# Nanobody substitutions at the interface with a transketolase-like protein

The target is a transketolase-like TK C-terminal-containing protein from Bacteroidales.

Target sequence: MRPVDAPAVTLVANGSEVSLLMEVAALLAKEGVEARVVSVPSIGLFLDQPADYRKSVIPNNAPVFGLTAGLPSTLRSVVGPFGEVFGLDHFGASAPYKVLDEKFGFTPQAVLERVRLYMSK

Starting nanobody, numbered sequentially along the chain: DVQLVESGGGLVHPGGSLRLSCAASGRTFGIYIHGWFRQAPGKDREFVAAIIIAKGSEYYADSVQGRFTISRDNDKNSVYLQMNSLKPEDTAVYYCAAFGSDDKTSVGLYGYYWGRGTQVTVSS

Co-folded model of the target and the binder:
């Protein structure tokens, strides 16, 4: 059990996207939402940990939102069945990578909007 | 781990100014966001202002935008809140907050660390 405050939402990334989630966490705080940010550089090593440890890092009694520059399916087992994952494979497969990334993807405000929509469900 | 000590609170008349200080000590290399929250009696803790250390980006609650200014001294690991044009509704306990890493995990776990708080009272 970890002795930290229970978060209103947990934001999870598996790479350099952690810095973007830090900005999202600041924007969420401005709106009265206290977030936790978790960087999981090795999903396999994390999943090998005991269930109690994993729940202490990513509580399952609050929303979980994952952000990855890769395949969203790789974060599914970390965020759980009710979590949301946003990733690049939906955009990179069908449109110019740079245009989609810059316009629809990986900015603090755009990610904030996706987190808001997820939490409202 | 991280210890946060606030100072500069007090009693001030409406329209007045105060400057809050918060020094971070202990393991400070893992702090990424440094800022202020406040809690009035009978209300939830609310965001006031924060600065992202790496970028210098500043965020303010709408209720304080234009009246409060956050700043940081990286050498002293300290954050400051200049509060101008104070109103009775600014009366609260002001908490220094740091958003930083936990050194006890195999993942990067980032959450809030809190100071003890300093009272600000705006009263005629």
């Amino acid at each position: 059990m970890r002795p930290v405050d229970a978060p209103a939402v947990t934001l999870v990334a598996n790479g350099s996207e952690v810095s973007l989630l830090m900005e999202v966490a600041a924007l969420l705080a401005k709106e009265g939402v206290e977030a936790r940010v978790v960087s999981v550089p090795s999903i396999g090593l994390f999943l090998d940990q005991p269930a109690d440890y994993r729940k202490s890092v990513i509580p399952n009694n609050a929303p979980v939102f994952g952000l990855t520059a890769g395949l969203p399916s790789t974060l599914r087992s970390v965020v759980g069945p009710f979590g949301e994952v946003f990733g690049l494979d939906h955009f990179g497969a069908s449109a110019p990578y740079k245009v989609l990334d810059e316009k629809f993807g990986f900015t603090p405000q755009a990610v904030l909007e996706r987190v808001r929509l997820y939490m409202s469900k | 781990d991280v210890q946060l000590v606030e100072s500069g609170g007090g009693l001030v008349h409406p329209g007045g100014s105060l400057r809050l200080s918060c020094a971070a000590s202990g393991r400070t290399f893992g702090i990424y966001i440094h800022g202020w929250f406040r809690q009035a009696p009978g209300k939830d803790r609310e965001f006031v202002a924060a600065i992202i250390i790496a970028k210098g980006s500043e965020y303010y609650a709408d209720s304080v935008q234009g009246r409060f200014t956050i700043s940081r001294d990286n050498d002293k690991n300290s954050v400051y809140l200049q509060m101008n044009s104070l109103k009775p509704e600014d009366t609260a306990v002001y908490y220094c907050a740091a958003f930083g890493s936990d050194d006890k995990t195999s993942v990067g776990l980032y959450g809030y660390y809190w100071g003890r708080g300093t009272q600000v009272t705006v009263s005629s």

All structures and binding outcomes here are computed, not measured.

## The CDR3 loop along the target strand

The first variant changes binder phenylalanine 99 to glutamate, threonine 105 to glutamate, valine 107 to leucine and glycine 108 to valine, and is predicted to bind far worse than the starting design. No reliable complex emerges. Phe99 originally rests on target Met22, Ala25 and Val37, where burying a charge is probably costly, although no substitution is isolated.

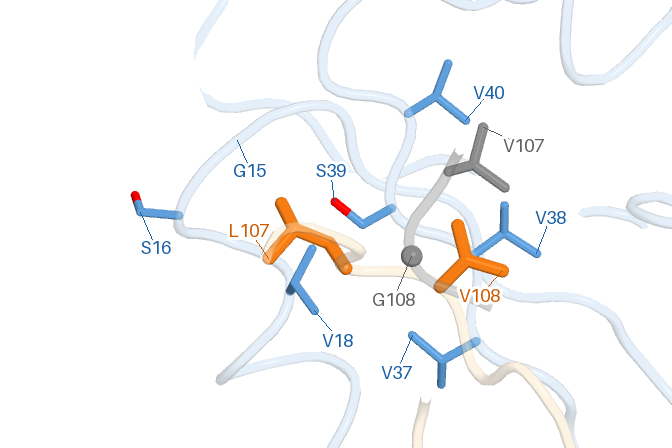
Valine 107 to leucine and glycine 108 to valine, overlaid on the earlier pose, with old side chains gray, new ones orange and target residues, including Val38 and Ser39, blue. Here and below, any dashes link polar atoms that lie close in one sampled model; the description keeps to bonds found in a majority of the models.

Changing leucine 109 to aspartate in the starting design sharply decreases predicted affinity. The leucine lies against target Arg36, and although aspartate could in principle pair with arginine, the variant has no dependable pose. The position may need nonpolar contact more than a complementary charge.

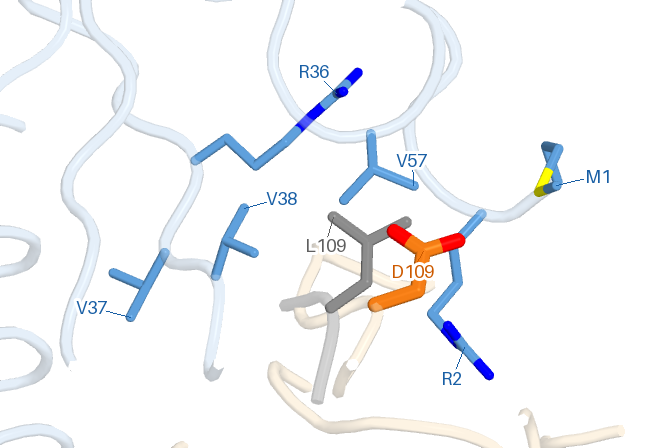
Leucine 109 to aspartate, near target Arg36, Val38 and Val57.

With glycine 108 to valine alone, the nanobody is predicted to bind far better, and this variant becomes the current lead. The backbone hydrogen bond to target Ser39 persists while its neighbors rearrange. Binder Ser106 trades its hydrogen bonds to target Tyr53 for contact with Leu45, and binder Thr105 bonds to Tyr53 and reaches target Gln49. Replacing the flexible glycine may help organize the loop.

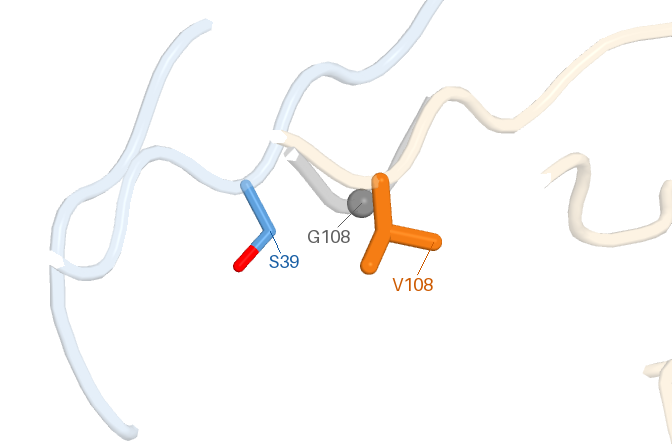
Glycine 108 to valine, beside target Ser39.

Predicted affinity decreases when the current lead takes tyrosine 110 to histidine. Histidine keeps the contacts with target Met22 and Val37 and adds a hydrogen bond to the Val37 backbone, but no longer reaches Val18. The extra bond apparently does not compensate for a smaller, more polar ring in hydrophobic surroundings.

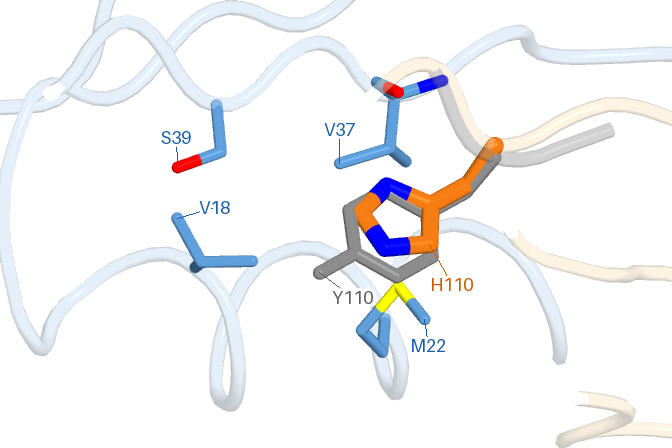
Tyrosine 110 to histidine, with target Val18, Met22 and Val37.

A variant combining serine 106 to proline, valine 108 to glutamate, leucine 109 to valine and tyrosine 110 to methionine is predicted to bind better, and all four substitutions pass into the current lead. Pro106 extends from target Leu45 to Gln49 and Tyr53, which binder Thr105 releases. Glu108 keeps the backbone bond, and Val109 exchanges target Val38 for Arg36. Met110 retains the tyrosine's contacts and adds target Val38 and Ser39, suggesting that a flexible chain follows this surface more closely.

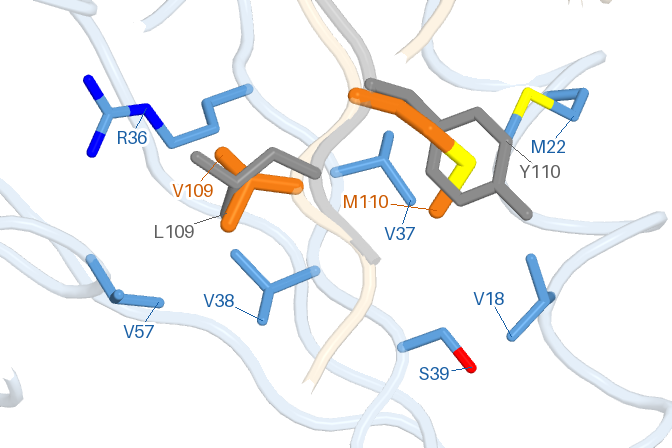
Tyrosine 110 to methionine and leucine 109 to valine, with target Val18, Met22, Arg36 to Ser39 and Val57.

## CDR2 and CDR3 across the helix and strand

Together, lysine 55 to asparagine, tyrosine 59 to phenylalanine, glutamate 108 to glutamine and glycine 111 to glutamate greatly decrease predicted affinity. Target Glu23 loses its salt bridge with Lys55 and its hydrogen bond with Tyr59, and binder Asp62 parts from target Lys30. Glu111 forms salt bridges with target Arg2 and Arg36, but these seem unable to offset the other changes.

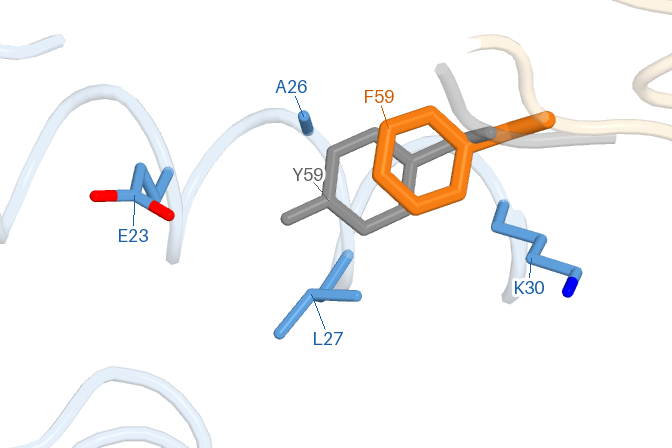
Tyrosine 59 to phenylalanine, with target Glu23, Ala26 and Leu27.

Returning glutamate 108 to valine gives a variant predicted to bind far worse. Valine therefore outperforms glycine in the starting loop but falls well short of glutamate in this one. Both residues make the same backbone bond to target Ser39, and the contacts do not explain the difference.

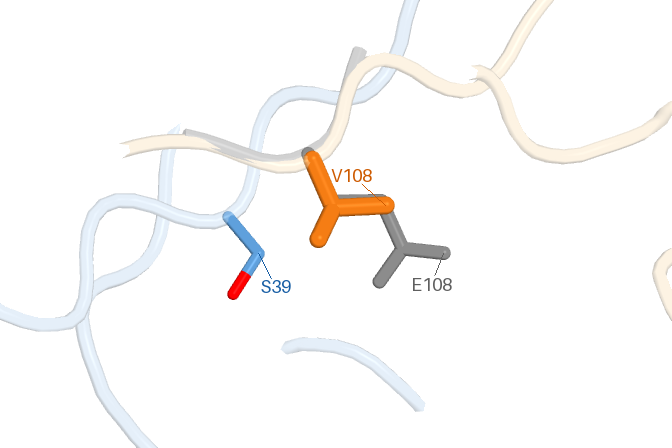
Glutamate 108 to valine, beside target Ser39.

The next variant carries phenylalanine 99 to tyrosine, proline 106 to methionine, methionine 110 to tryptophan and tyrosine 112 to valine, and its predicted affinity decreases steeply. It cannot be placed reliably on the target. In the current lead, Phe99 and Met110 both touch target Met22 and Val37, so enlarging both may crowd that site, though the other substitutions could also contribute.

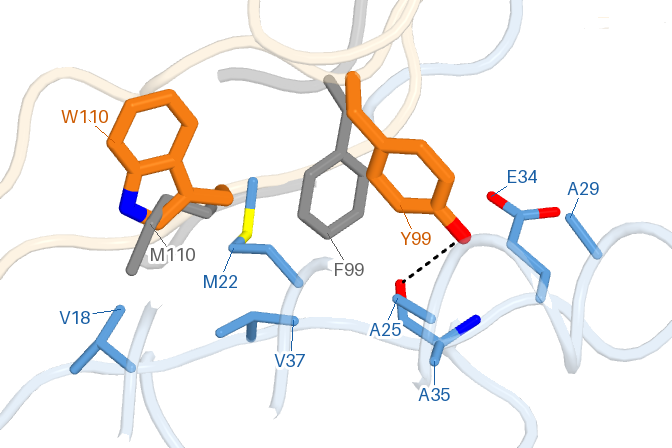
Methionine 110 to tryptophan and phenylalanine 99 to tyrosine, with target Val18, Met22, Ala25 and Val37.

Reverting only methionine 110 to tyrosine decreases predicted affinity. The ring still meets target Met22 and Val37, and the backbone bond survives, but methionine's contacts with target Val18, Val38 and Ser39 disappear. This supports a contribution from Met110 itself, probably through its broader fit.

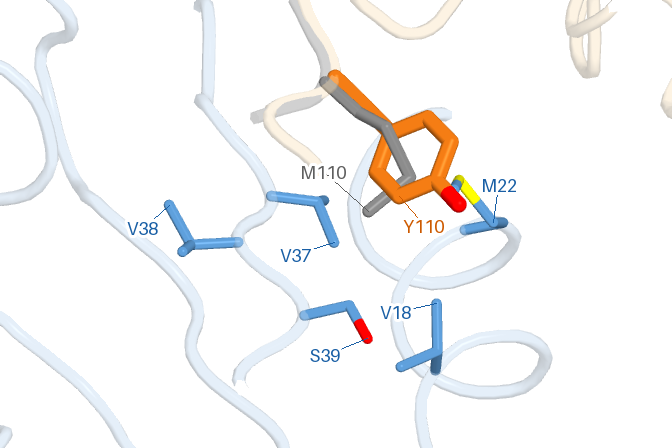
Methionine 110 to tyrosine, with target Val18, Met22 and Val37 to Ser39.

With serine 57 to tyrosine, phenylalanine 99 to tyrosine, aspartate 103 to glutamate and tyrosine 113 to arginine, predicted affinity is essentially unchanged, and the current lead stays. The new Tyr57 leans on target Glu23, while Tyr99 preserves the ring contacts and hydrogen bonds to the backbone of target Ala35 and Val37. However, Glu103 lacks aspartate's salt bridge to target Arg2, and Arg113 loses target Pro3. The gains and losses may cancel.

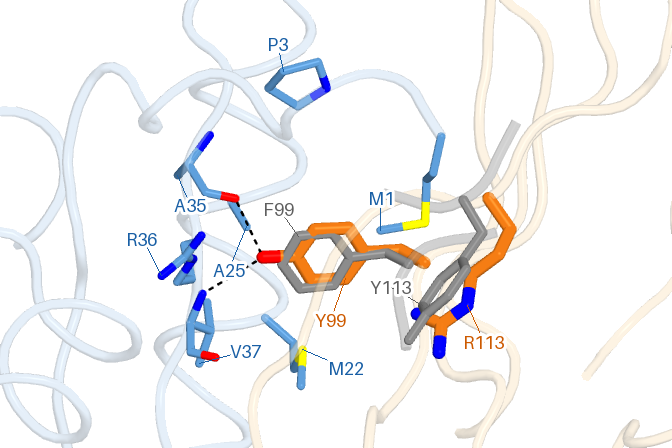
Phenylalanine 99 to tyrosine and tyrosine 113 to arginine, with target Pro3, Met22, Ala35 and Val37.

## The hydrophobic patch around target Met22

A variant with phenylalanine 99 to leucine, glutamate 108 to valine, methionine 110 to phenylalanine and tyrosine 112 to phenylalanine is predicted to bind far worse. Leu99 holds target Met22 but loses Ala25 and Val37, and Phe110 reaches only Met22 and Val37. Thinner packing may matter, but Val108 alone already produces a large predicted loss.

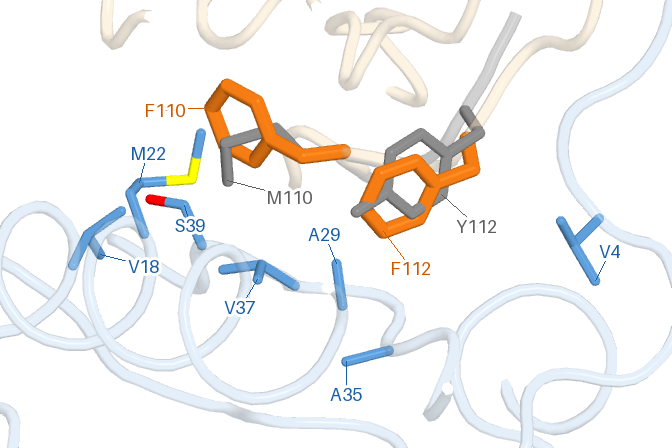
Methionine 110 and tyrosine 112, each changed to phenylalanine, with target Val4, Met22, Ala29 and Val37.

Combining serine 57 to threonine, phenylalanine 99 to leucine, methionine 110 to phenylalanine and glycine 111 to glutamine decreases predicted affinity. Leu99 only grazes the target, Phe110 again covers less than methionine, and Thr57 and Gln111 offer little contact. The decline is milder than in the preceding variant, which is consistent with keeping Glu108, although other positions differ too.

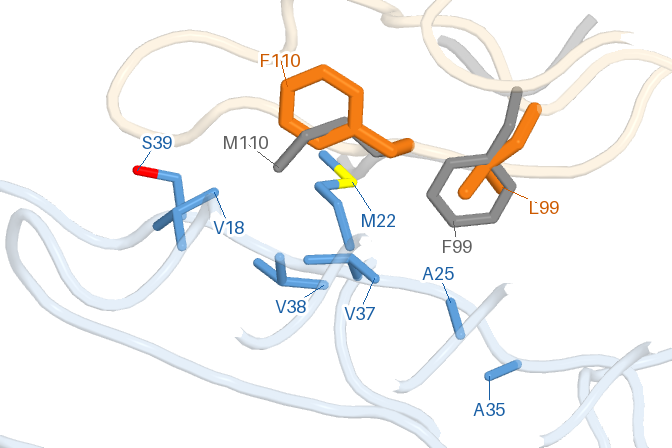
Methionine 110 to phenylalanine and phenylalanine 99 to leucine, with target Val18, Met22, Ala25 and Val37.

In CDR1, isoleucine 33 to leucine causes a large decrease in predicted affinity. The side chain shifts from target Met22 to Ala26 while other contacts hold. Isoleucine's branch near the backbone may fit this helix better, but so small a contact change does not fully explain the effect.

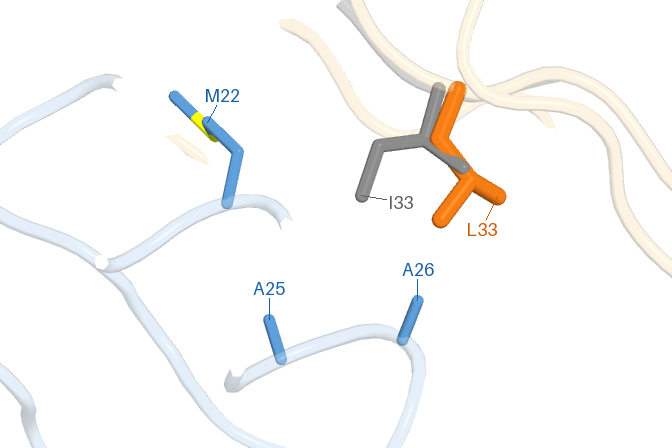
Isoleucine 33 to leucine, with target Met22, Ala25 and Ala26.

## The flanks of the interface

When serine 57 to threonine accompanies glutamate 108 to serine, glycine 111 to proline and tyrosine 112 to phenylalanine, the nanobody is predicted to bind far worse. Its placement is too uncertain to assign contacts. Proline may distort the backbone beside the segment that pairs with the target strand, and removing Glu108 is another plausible cause.

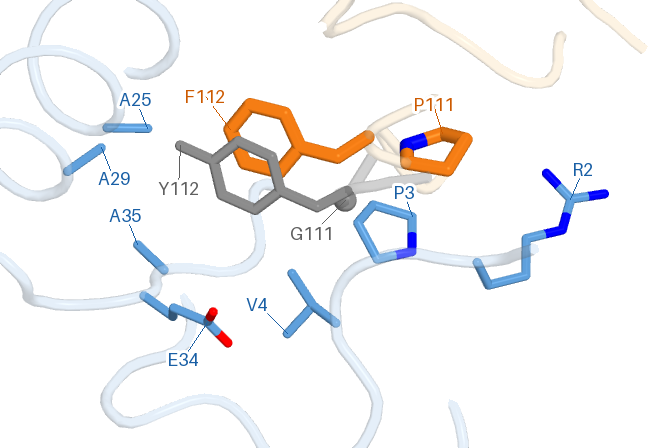
Tyrosine 112 to phenylalanine and glycine 111 to proline, with target Pro3, Val4, Ala29 and Glu34.

On its own, tyrosine 112 to phenylalanine decreases predicted affinity. The ring stays against target Glu34 but exchanges Val4 for Ala29. Binder Arg45 loses its salt bridge to Glu34, and binder Tyr59 its hydrogen bond to target Glu23. The Tyr112 hydroxyl has no modeled hydrogen bond to the target, so it may act by positioning the ring.

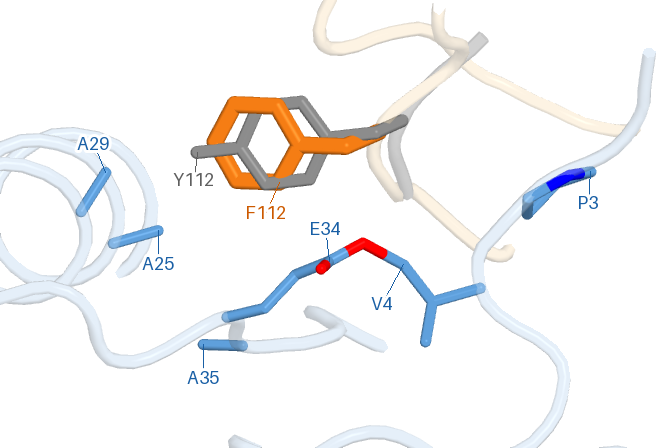
Tyrosine 112 to phenylalanine, with target Val4, Ala29 and Glu34.

Changing tyrosine 32 to aspartate, serine 57 to phenylalanine, proline 106 to glycine and valine 109 to arginine yields a variant predicted to bind far worse. No trustworthy pose results. Arg109 would bring a positive charge next to target Arg36, Asp32 removes a ring from target Met22, and Gly106 may loosen the loop. These possible causes cannot be separated.

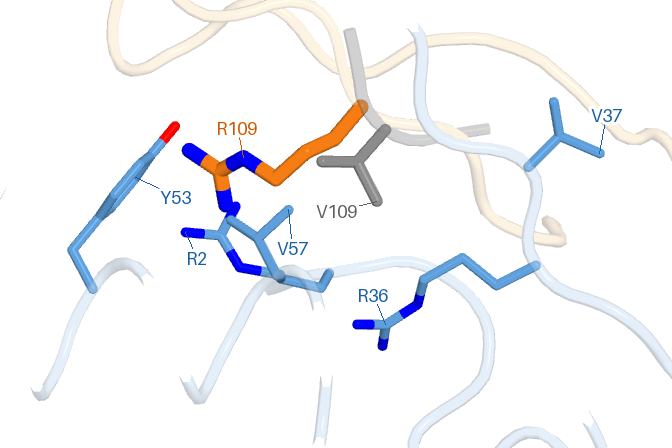
Valine 109 to arginine, overlaid on the earlier pose, with target Arg2, Arg36 and Val57.

## The whole interface

The best design overall carries serine 106 to proline, glycine 108 to glutamate, leucine 109 to valine and tyrosine 110 to methionine. It is predicted to bind far better than the starting nanobody, and its interface is modeled with confidence.

Final sequence: DVQLVESGGGLVHPGGSLRLSCAASGRTFGIYIHGWFRQAPGKDREFVAAIIIAKGSEYYADSVQGRFTISRDNDKNSVYLQMNSLKPEDTAVYYCAAFGSDDKTPVEVMGYYWGRGTQVTVSS

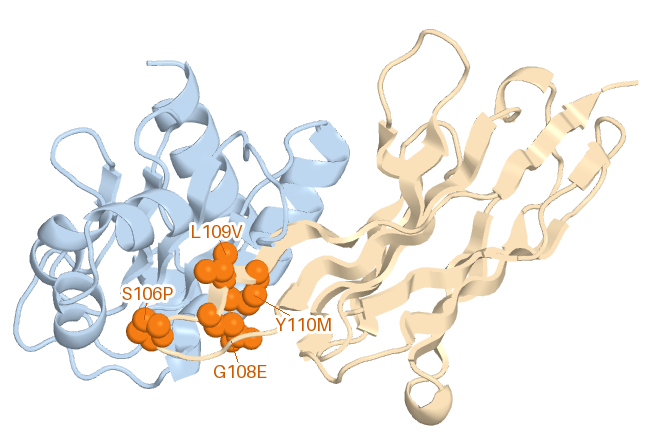
The final complex, with the target pale blue, the binder pale orange and side chains that differ from the start as orange spheres.

The predictions favor a CDR3 that pairs its backbone with target Ser39 and Val37 through positions 108 and 110. Glutamate is the preferred residue tried at 108, for reasons the contacts leave open, and flexible, nonpolar methionine is preferred over rings at 110. Around this pairing, nonpolar binder residues Pro106, Val107 and Val109 cover the strand and nearby helices.

On the helix bearing target Met22, the favored binder has isoleucine at 33 and an aromatic ring at 99. Polar contacts border this patch: binder Lys55 and Tyr59 meet target Glu23, binder Asp62 meets target Lys30, and binder Arg45 meets target Glu34, where tyrosine is preferred to phenylalanine at binder position 112.

The predictions argue directly against leucine at 33, glycine or valine at 108, aspartate at 109, and histidine or tyrosine at 110. Combined variants suggest, less firmly, avoiding a charged or smaller residue at 99, arginine at 109, proline at 111 and the loss of polar partners for target Glu23.